Antibody recognition of a DUF3224 domain-containing protein

The site on this Thermosporothrix protein posed a mixed chemical problem. Its strands offered aromatic and aliphatic surface, while acidic side chains lay in both strands and loops. An antibody Fv had to cover the nonpolar parts and repay any polar group that it stripped of water.

Target sequence: MGKRCTSNFKVISWEPQPYDEPEKGATLYRTDLKKVFSGALEAESTVCMLSCESEDGKGYVATERITGRLGERFGSFVVQHGGAMEGDKLVETFGYIVPGSGTDELRGLKGRCSFEHTEQAALFHLDYEFEA

Starting Fv: VH: EVQLVESGGGLVQPGGSLRLSCAASGYSFTFSPPHWVRQAPGKGLEWVGYNIPIYDYSNYNEKFKGRFTISSDKSKNTAYLQMNSLRAEDTAVYYCSRERFLIPLIYWGQGTLVTVSS VL: DIQMTQSPSSLSASVGDRVTITCRASQAVRKNRAWYQQKPGKAPKLLIYSAYKLHTGVPSRFSGSGSGTDFTLTISSLQPEDFATYYCQEYHGSLFTFGQGTKVEIK

Predicted complex (target, then binder):
Amino acid sequence: MGKRCTSNFKVISWEPQPYDEPEKGATLYRTDLKKVFSGALEAESTVCMLSCESEDGKGYVATERITGRLGERFGSFVVQHGGAMEGDKLVETFGYIVPGSGTDELRGLKGRCSFEHTEQAALFHLDYEFEA
Amino acid sequence: EVQLVESGGGLVQPGGSLRLSCAASGYSFTFSPPHWVRQAPGKGLEWVGYNIPIYDYSNYNEKFKGRFTISSDKSKNTAYLQMNSLRAEDTAVYYCSRERFLIPLIYWGQGTLVTVSS
Amino acid sequence: DIQMTQSPSSLSASVGDRVTITCRASQAVRKNRAWYQQKPGKAPKLLIYSAYKLHTGVPSRFSGSGSGTDFTLTISSLQPEDFATYYCQEYHGSLFTFGQGTKVEIK
């Protein structure tokens, strides 16, 4: 039976590095960042984000290891997520828990995730269940 | 049309505090960090720092850490520079500018003057 | 911490002259370099980004070049509207650093 939870998050470090700077075409960046989560998820994360940035739009993919407490369970898990924008318009998003990535009490964790930014908060939504 | 308008400058005594505002229109700050840059009379440009509004994350020139705080309010599309413990050396025109990846600091406001004097 | 040193700090030139301004970083850096023009009483204006890419609307007489620690701005044939102060900028990781400026004056 699946569950849905929502947590707040904040970025606590942000380290962008360009890694491909062609004379023609958009620059590619790797950004290492860290987050803290509060609410249903009390955790910290490390993120490796790869992005393509241009005047007319941008896109990213990220792998993010989250370590802490989800409800009453402790452990870690990995999410992969991404999105694309044309100008300021969001046109694509995706997010999922990487199968098999859960450790300790989070073994068997699977599901989907999304990030939402409102005027008031940065939110992480997780739709999840446990196998076994 | 992108516009950046700074406000809140003025005369302040040494040791005082002042908050500058930068109102943006024609685009959203959400993914385009606002920067603050200052220029003392007759001097060059000096980067102060930026805020990433979507993440509420700020980064600073080391010179200003502890005295200056950069923040933003996504609902008002406005960035702020809070300056504390002001000194005469902080007298400058303060510019708000917008970063875009590939095109750093492309849009600039006209600046707001801060004068720190007894 | 990366420091940026512009050279010369000022120069005098005539309309039609070729002008070259150099910016030297204290460490070798990537192509994240920009050049700005500023006239008295005005905000800076972007000329060049990514070391050599012309911002939209900037005249083709402006060009950027260089790599490693040294980057240059060249004005191939100086025009009356080009008398201004020029700043280089380096943005490395999460840091942004301006050079001290080069004033280009009429001879």

All structures and outcomes described here were predicted by a model, and none was tested experimentally. Numbering is sequential along each chain. Antibody residues are marked VH or VL, and unmarked residues belong to the target. Each candidate was made from, and compared with, the best design so far, called the parent sequence.

1. Carrying VL p.Ser94Asn, the Fv formed a predicted interaction that matched that of the parent sequence. The CDR-L3 serine had only grazed Trp14, Glu15 and Pro16, and the longer amide did no more. The change was not kept.

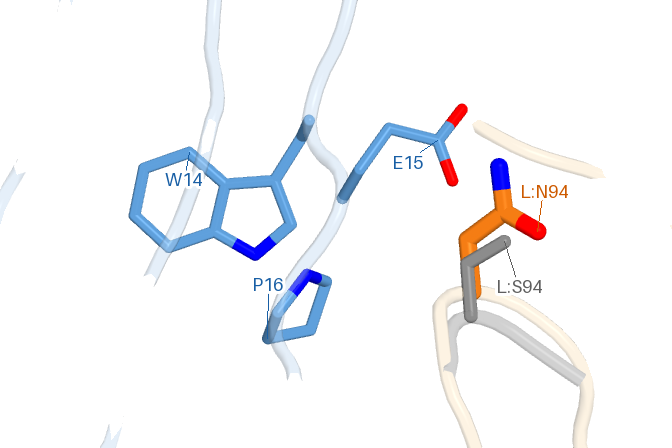
VL p.Ser94Asn beside Trp14, Glu15 and Pro16, with the old side chain gray, the new one orange and target residues blue. Each close-up shows one of several predicted models, with close polar atoms joined by dashes; the text follows the consensus of the predictions, so the two can differ.

2. With VH p.Glu99Gln/p.Phe101Asn, predicted affinity improved. In CDR-H3, VH Phe101 had rested against Glu53. The asparagine kept that contact, reached Lys58 and hydrogen-bonded to the backbone of Ser54 and Gly57. VH position 99 had no lasting contact with the target in either form. An amide paired with exposed backbone was the likelier source of the gain, although removing a negative charge near an acidic surface may have helped. Both changes entered the parent sequence.

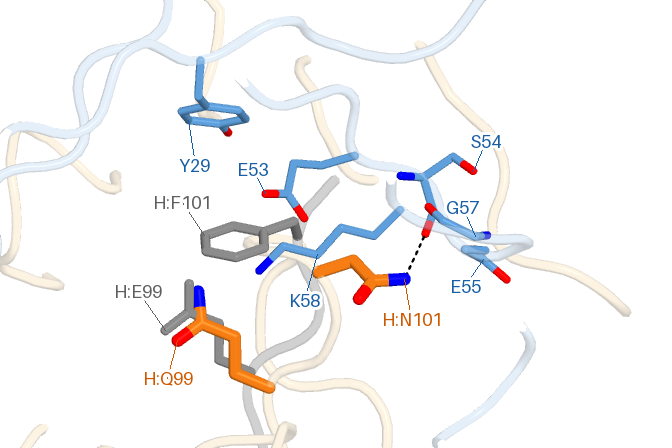
VH p.Glu99Gln/p.Phe101Asn with Glu53, Ser54, Gly57 and Lys58.

3. When VH p.Arg100Trp was tried, modelled binding held steady. The CDR-H3 arginine had skimmed Glu55, Gly87 and Asp88, whereas tryptophan lay against Glu55 and hydrogen-bonded to its backbone. The closer fit may merely have offset the loss of a positive charge near acidic residues. Arginine was retained.

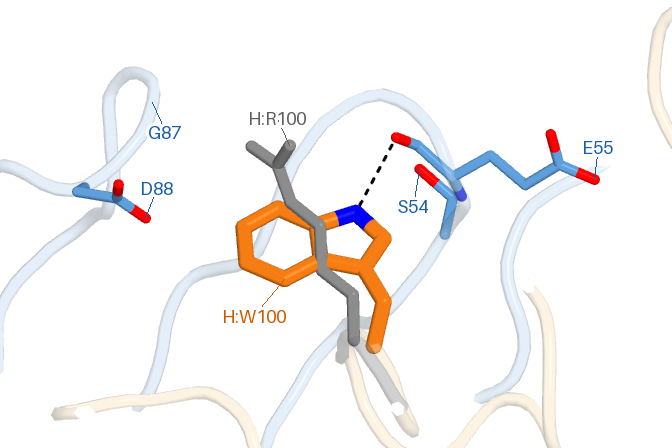
VH p.Arg100Trp with Glu55, Gly87 and Asp88.

4. Predicted binding after VH p.Tyr55Phe remained comparable. Both CDR-H2 rings covered Val11 and Trp14, with phenylalanine touching His117 in place of Leu33. The hydroxyl therefore appeared dispensable on this largely nonpolar patch, but its removal earned nothing and tyrosine stayed.

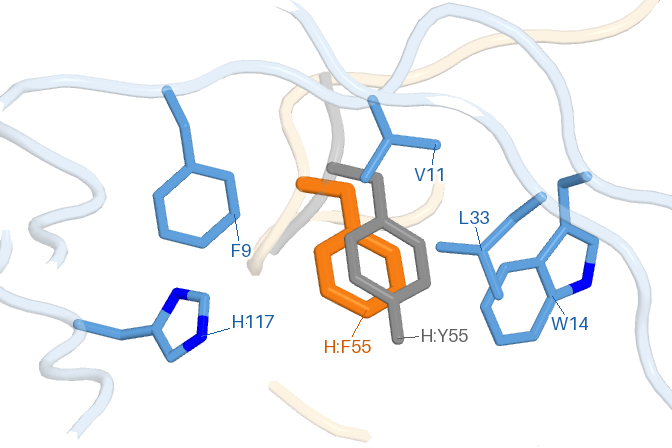
VH p.Tyr55Phe with Val11, Trp14, Leu33 and His117.

5. After VH p.Asn101Leu/VL p.Asn32Gln, the Fv was predicted to hold the target more loosely than the parent sequence did. Leucine still met Glu53, but the contact with Lys58 and the backbone hydrogen bonds to Ser54 and Gly57 disappeared, as might be expected of a hydrocarbon side chain. In CDR-L1, glutamine formed a hydrogen bond to Glu21, which asparagine had only brushed. The losses in VH seemed to outweigh that addition, and the pair was discarded.

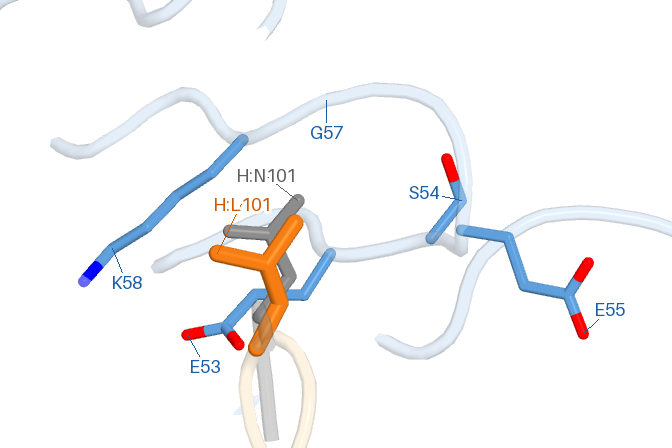
VH p.Asn101Leu with Glu53, Ser54, Gly57 and Lys58.

6. The candidate carrying VH p.Tyr55Glu/p.Leu102Ile matched the parent sequence in computed binding strength. Glutamate stayed against Val11 and Trp14, gave up Leu33 and hydrogen-bonded to His117. In CDR-H3, isoleucine met Tyr29 and Glu53 just as leucine had. Unless the two effects cancelled, VH position 55 did not strictly need a ring. Neither change was adopted.

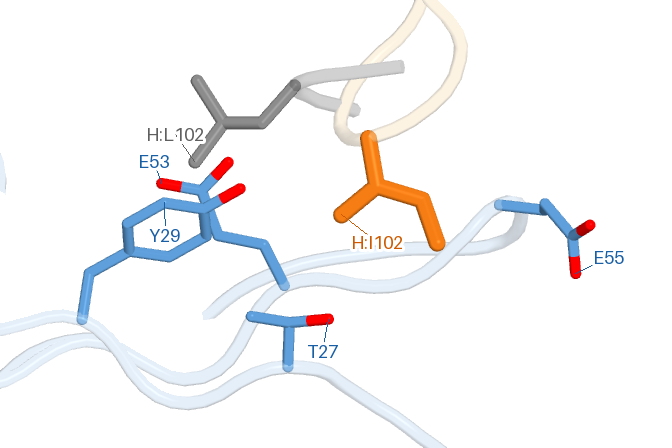
VH p.Leu102Ile with Tyr29 and Glu53, the old binder superimposed on the new pose.

7. For VL p.Asn32Gln alone, predicted affinity improved. Asparagine had made only glancing contact with Pro18 and Glu21. Glutamine, one methylene longer, settled against Pro18 and hydrogen-bonded to Tyr29, so the gain was plausibly a matter of reach. It also implicated the leucine in the decline of candidate 5. The change joined the parent sequence.

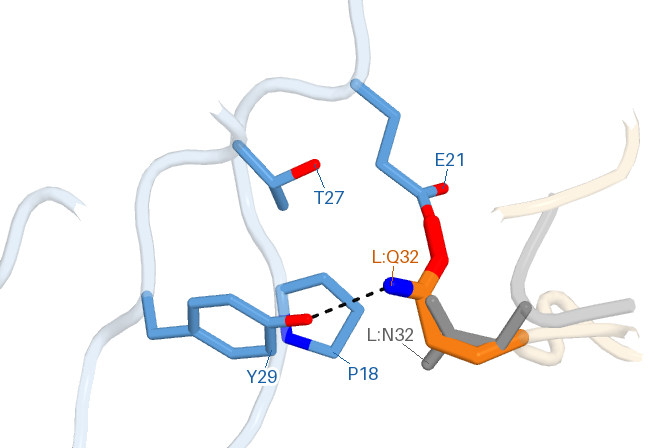
VL p.Asn32Gln with Pro18, Glu21 and Tyr29.

8. On trying VH p.Asn101Arg, binding dropped in the model. Arginine kept a hydrogen bond to the Ser54 backbone, added one to the Gly87 backbone and formed a salt bridge with Asp88. However, it touched Gly57 without bonding to it and left Glu53 and Lys58, while VH Tyr50 and VH Leu102 lost Trp14. An exposed ion pair apparently could not replace the compact fit of asparagine, which was retained.

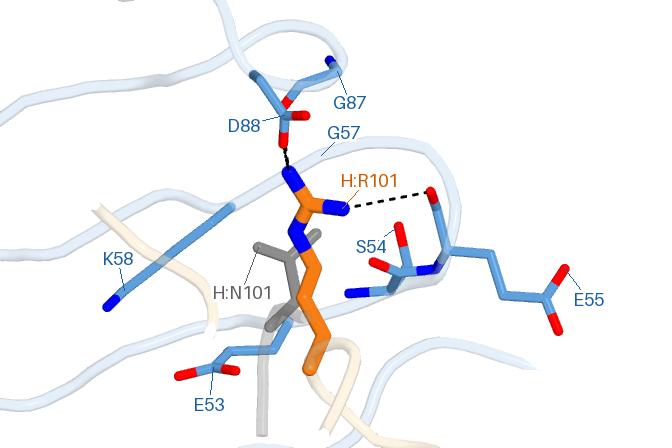
VH p.Asn101Arg with Ser54, Gly57, Gly87 and Asp88.

9. Predicted binding after VH p.Tyr57Phe/p.Asn101Leu deteriorated sharply. In CDR-H2, phenylalanine covered the same strand as tyrosine, from Val11 to Trp14. Leucine lay along Glu53, Ser54 and Glu55 without the backbone hydrogen bonds of asparagine, and VH Tyr50 and VH Leu102 again left Trp14. Leucine was the likelier cause, although a cost from the missing hydroxyl could not be excluded. Both changes were dropped.

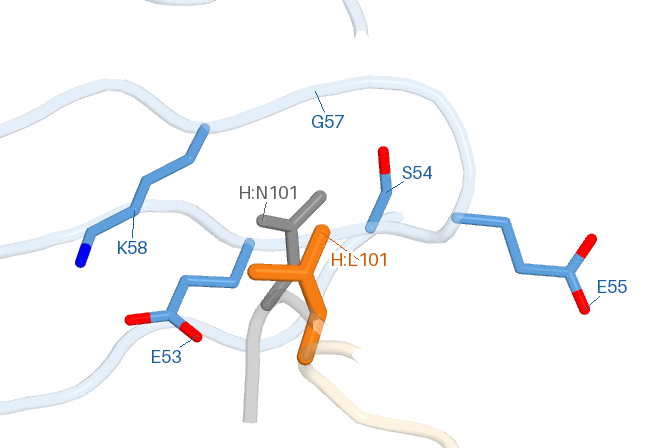
VH p.Asn101Leu with Glu53, Ser54 and Glu55.

10. After VH p.Arg100Asn/VL p.Thr56Ser, the modelled grip was looser than that of the parent sequence. VH Arg100, which in this parent hydrogen-bonded to the Gly87 backbone, gave way to an amide bonded to the Glu55 backbone. In CDR-L2, threonine had held Glu55 through backbone and side-chain hydrogen bonds. Serine made no lasting contact, and VL His55 also withdrew from Glu55. The threonine methyl may have oriented the hydroxyl, but the two changes were not separated, and neither was kept.

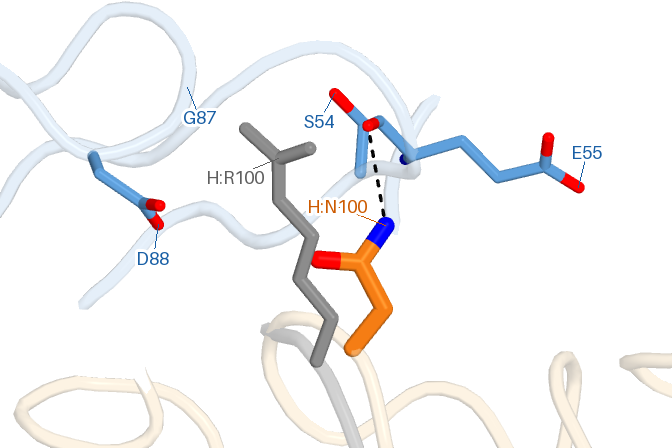
VH p.Arg100Asn with Glu55 and Gly87.

11. Carrying VH p.Asn101Thr, the Fv formed a far weaker predicted interaction than the parent sequence. Threonine touched Glu53 and Ser54 but lost Lys58 and the backbone hydrogen bonds, while VH Leu102 left Trp14 and VH Ile103 left Ser54. Being small and polar was evidently not enough. A short, branched alcohol probably could not span the same backbone groups as the amide, and the change was rejected.

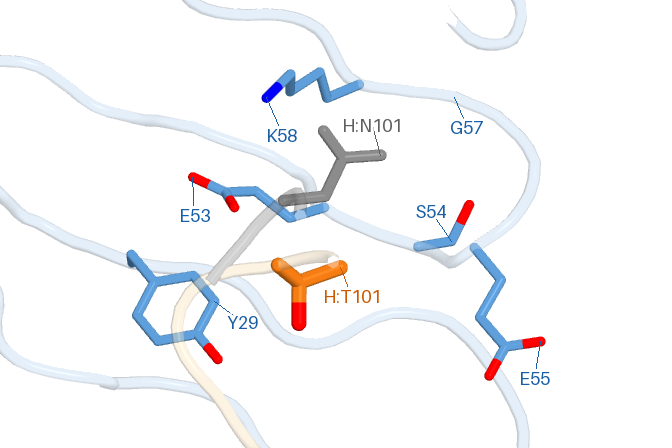
VH p.Asn101Thr with Glu53, Ser54, Gly57 and Lys58.

12. With VH p.Asn101Asp/VL p.Tyr49Met, predicted affinity worsened. The Fv shifted on the target, and aspartate abandoned the asparagine's partners to hydrogen-bond with Thr27 and Tyr29. Although similar in shape, a carboxylate cannot donate hydrogen bonds and may have been repelled by Glu53. In the framework, VL Tyr49 had leaned on Glu55 and hydrogen-bonded to it, whereas methionine did neither. Either loss could have mattered, and the parent sequence stood.

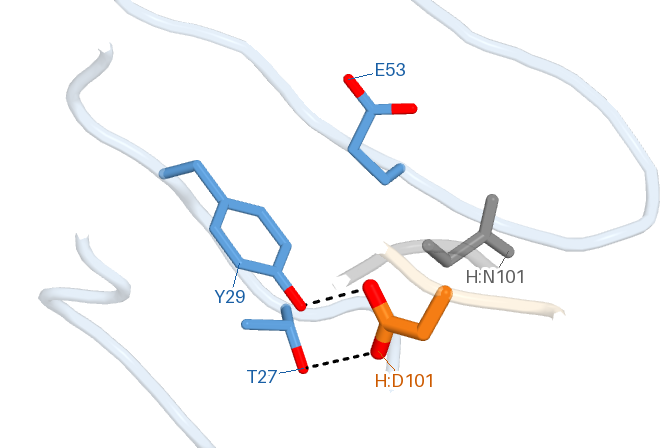
VH p.Asn101Asp with Thr27, Tyr29 and Glu53, the old binder superimposed on the new pose.

13. When VL p.Gly93Arg/p.Ser94Asn was tried, modelled binding rose. In CDR-L3, glycine had scarcely reached Pro16, and serine had skirted Trp14 and Glu15. Arginine now lay against Gln17 and asparagine against Trp14, extending the interface along this strand. Since the asparagine alone had been neutral in an earlier parent, the arginine probably contributed, either directly or by repositioning its neighbour. Both changes were carried forward.

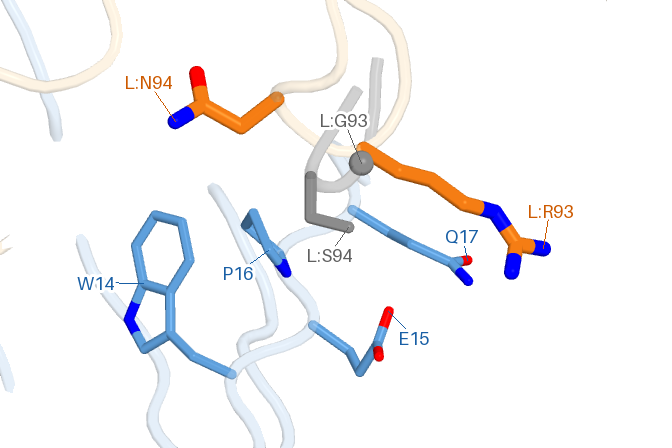
VL p.Gly93Arg/p.Ser94Asn with Trp14, Glu15, Pro16 and Gln17.

14. Computed binding after VH p.Asn101Thr/VL p.Lys31Arg deteriorated greatly. Threonine touched only Ser54 and again lacked the hydrogen bonds of asparagine. In CDR-L1, arginine stayed against Glu21 and bonded to its backbone, though the hydrogen bond from the lysine's own backbone was gone. Threonine alone had caused a similarly large fall, so it was probably responsible here. The pair was set aside.

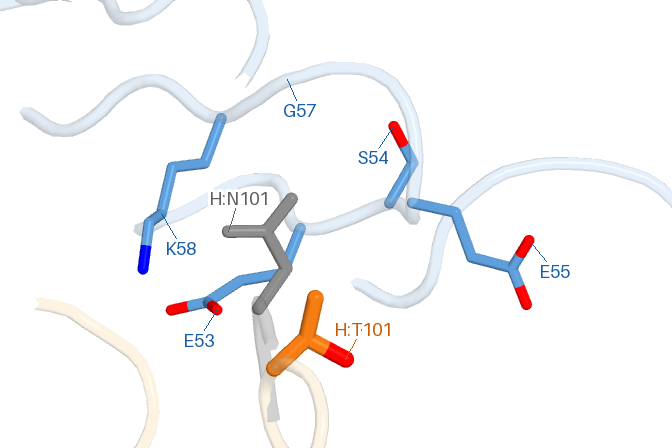
VH p.Asn101Thr with Glu53, Ser54, Gly57 and Lys58.

15. After VH p.Leu102Phe/VL p.Tyr49Phe, the Fv was expected to hold the target less tightly than the parent sequence did. VH Phe102 kept Tyr29 and Glu53, gaining a backbone hydrogen bond to the latter, but exchanged Trp14 for Pro16. Next to it, VH Asn101 lost its bond to Gly57. Without a hydroxyl, VL Phe49 hardly reached Glu55. Crowding of CDR-H3 and the lost bond to the carboxylate were both plausible causes, and neither change was retained.

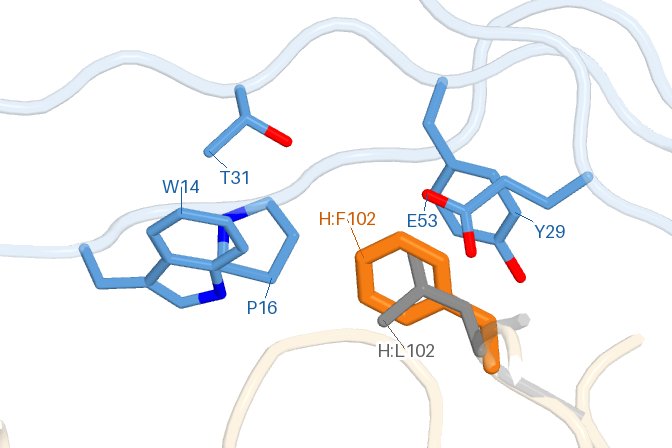
VH p.Leu102Phe with Trp14, Pro16, Tyr29 and Glu53.

16. The candidate carrying VH p.Phe31Tyr/VL p.Lys31Arg equalled the parent sequence in predicted binding. The CDR-H1 ring rested on Met85 with or without a hydroxyl, and arginine reproduced the lysine's contacts with Glu21, although VL Arg30 lost its hydrogen bond to the Pro18 backbone. These conservative changes seemed tolerated but brought no advantage, and were not kept.

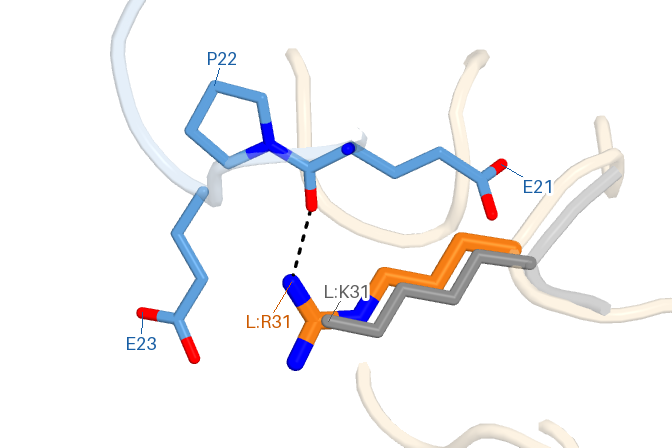
VL p.Lys31Arg with Glu21, Pro22 and Glu23.

Candidate 13 was the best design overall, combining VH p.Glu99Gln/p.Phe101Asn with VL p.Asn32Gln/p.Gly93Arg/p.Ser94Asn. Its interface was modelled with confidence, and its predicted binding was far better than that of the starting Fv.

Final Fv: VH: EVQLVESGGGLVQPGGSLRLSCAASGYSFTFSPPHWVRQAPGKGLEWVGYNIPIYDYSNYNEKFKGRFTISSDKSKNTAYLQMNSLRAEDTAVYYCSRQRNLIPLIYWGQGTLVTVSS VL: DIQMTQSPSSLSASVGDRVTITCRASQAVRKQRAWYQQKPGKAPKLLIYSAYKLHTGVPSRFSGSGSGTDFTLTISSLQPEDFATYYCQEYHRNLFTFGQGTKVEIK

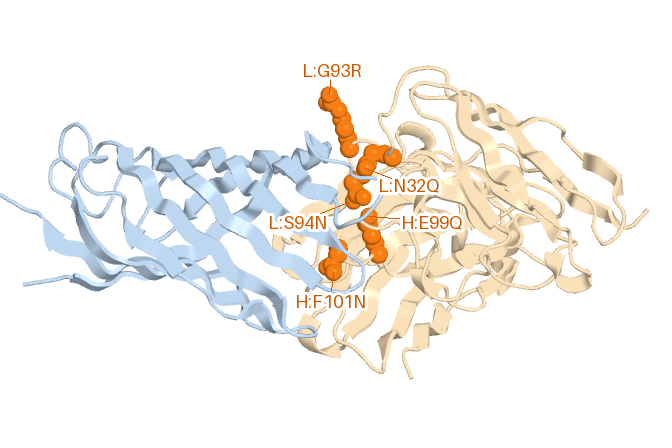
The final complex, with the target pale blue, the Fv pale orange and the side chains that differ from the start as orange spheres.

The predictions favored, above all, asparagine at VH position 101, where a compact, neutral amide could bond to the backbone of Ser54 and Gly57. In VL they favored glutamine at 32, long enough to reach Pro18 and Tyr29, and the pair of arginine at 93 and asparagine at 94 against Gln17 and Trp14.

The preferred model also covered the strand around Trp14 with VH Tyr50, VH Ile52, VH Tyr55 and VH Tyr57, joined by the aliphatic VH Leu102. Acidic residues met cations or hydrogen-bond donors: VL Arg30 and VL Lys31 at Glu21, VH Arg98 at Asp88, and VL Tyr49, VL His55 and VL Thr56 at Glu55. VH positions 55 and 100 accepted quite different side chains without predicted gain.

The predictions argued against threonine, arginine and leucine at VH position 101. On the weaker evidence of paired changes, they also disfavored aspartate there, an aromatic ring at VH position 102, and any loosening of the hydrogen bonds that VL Tyr49 and VL Thr56 made to Glu55.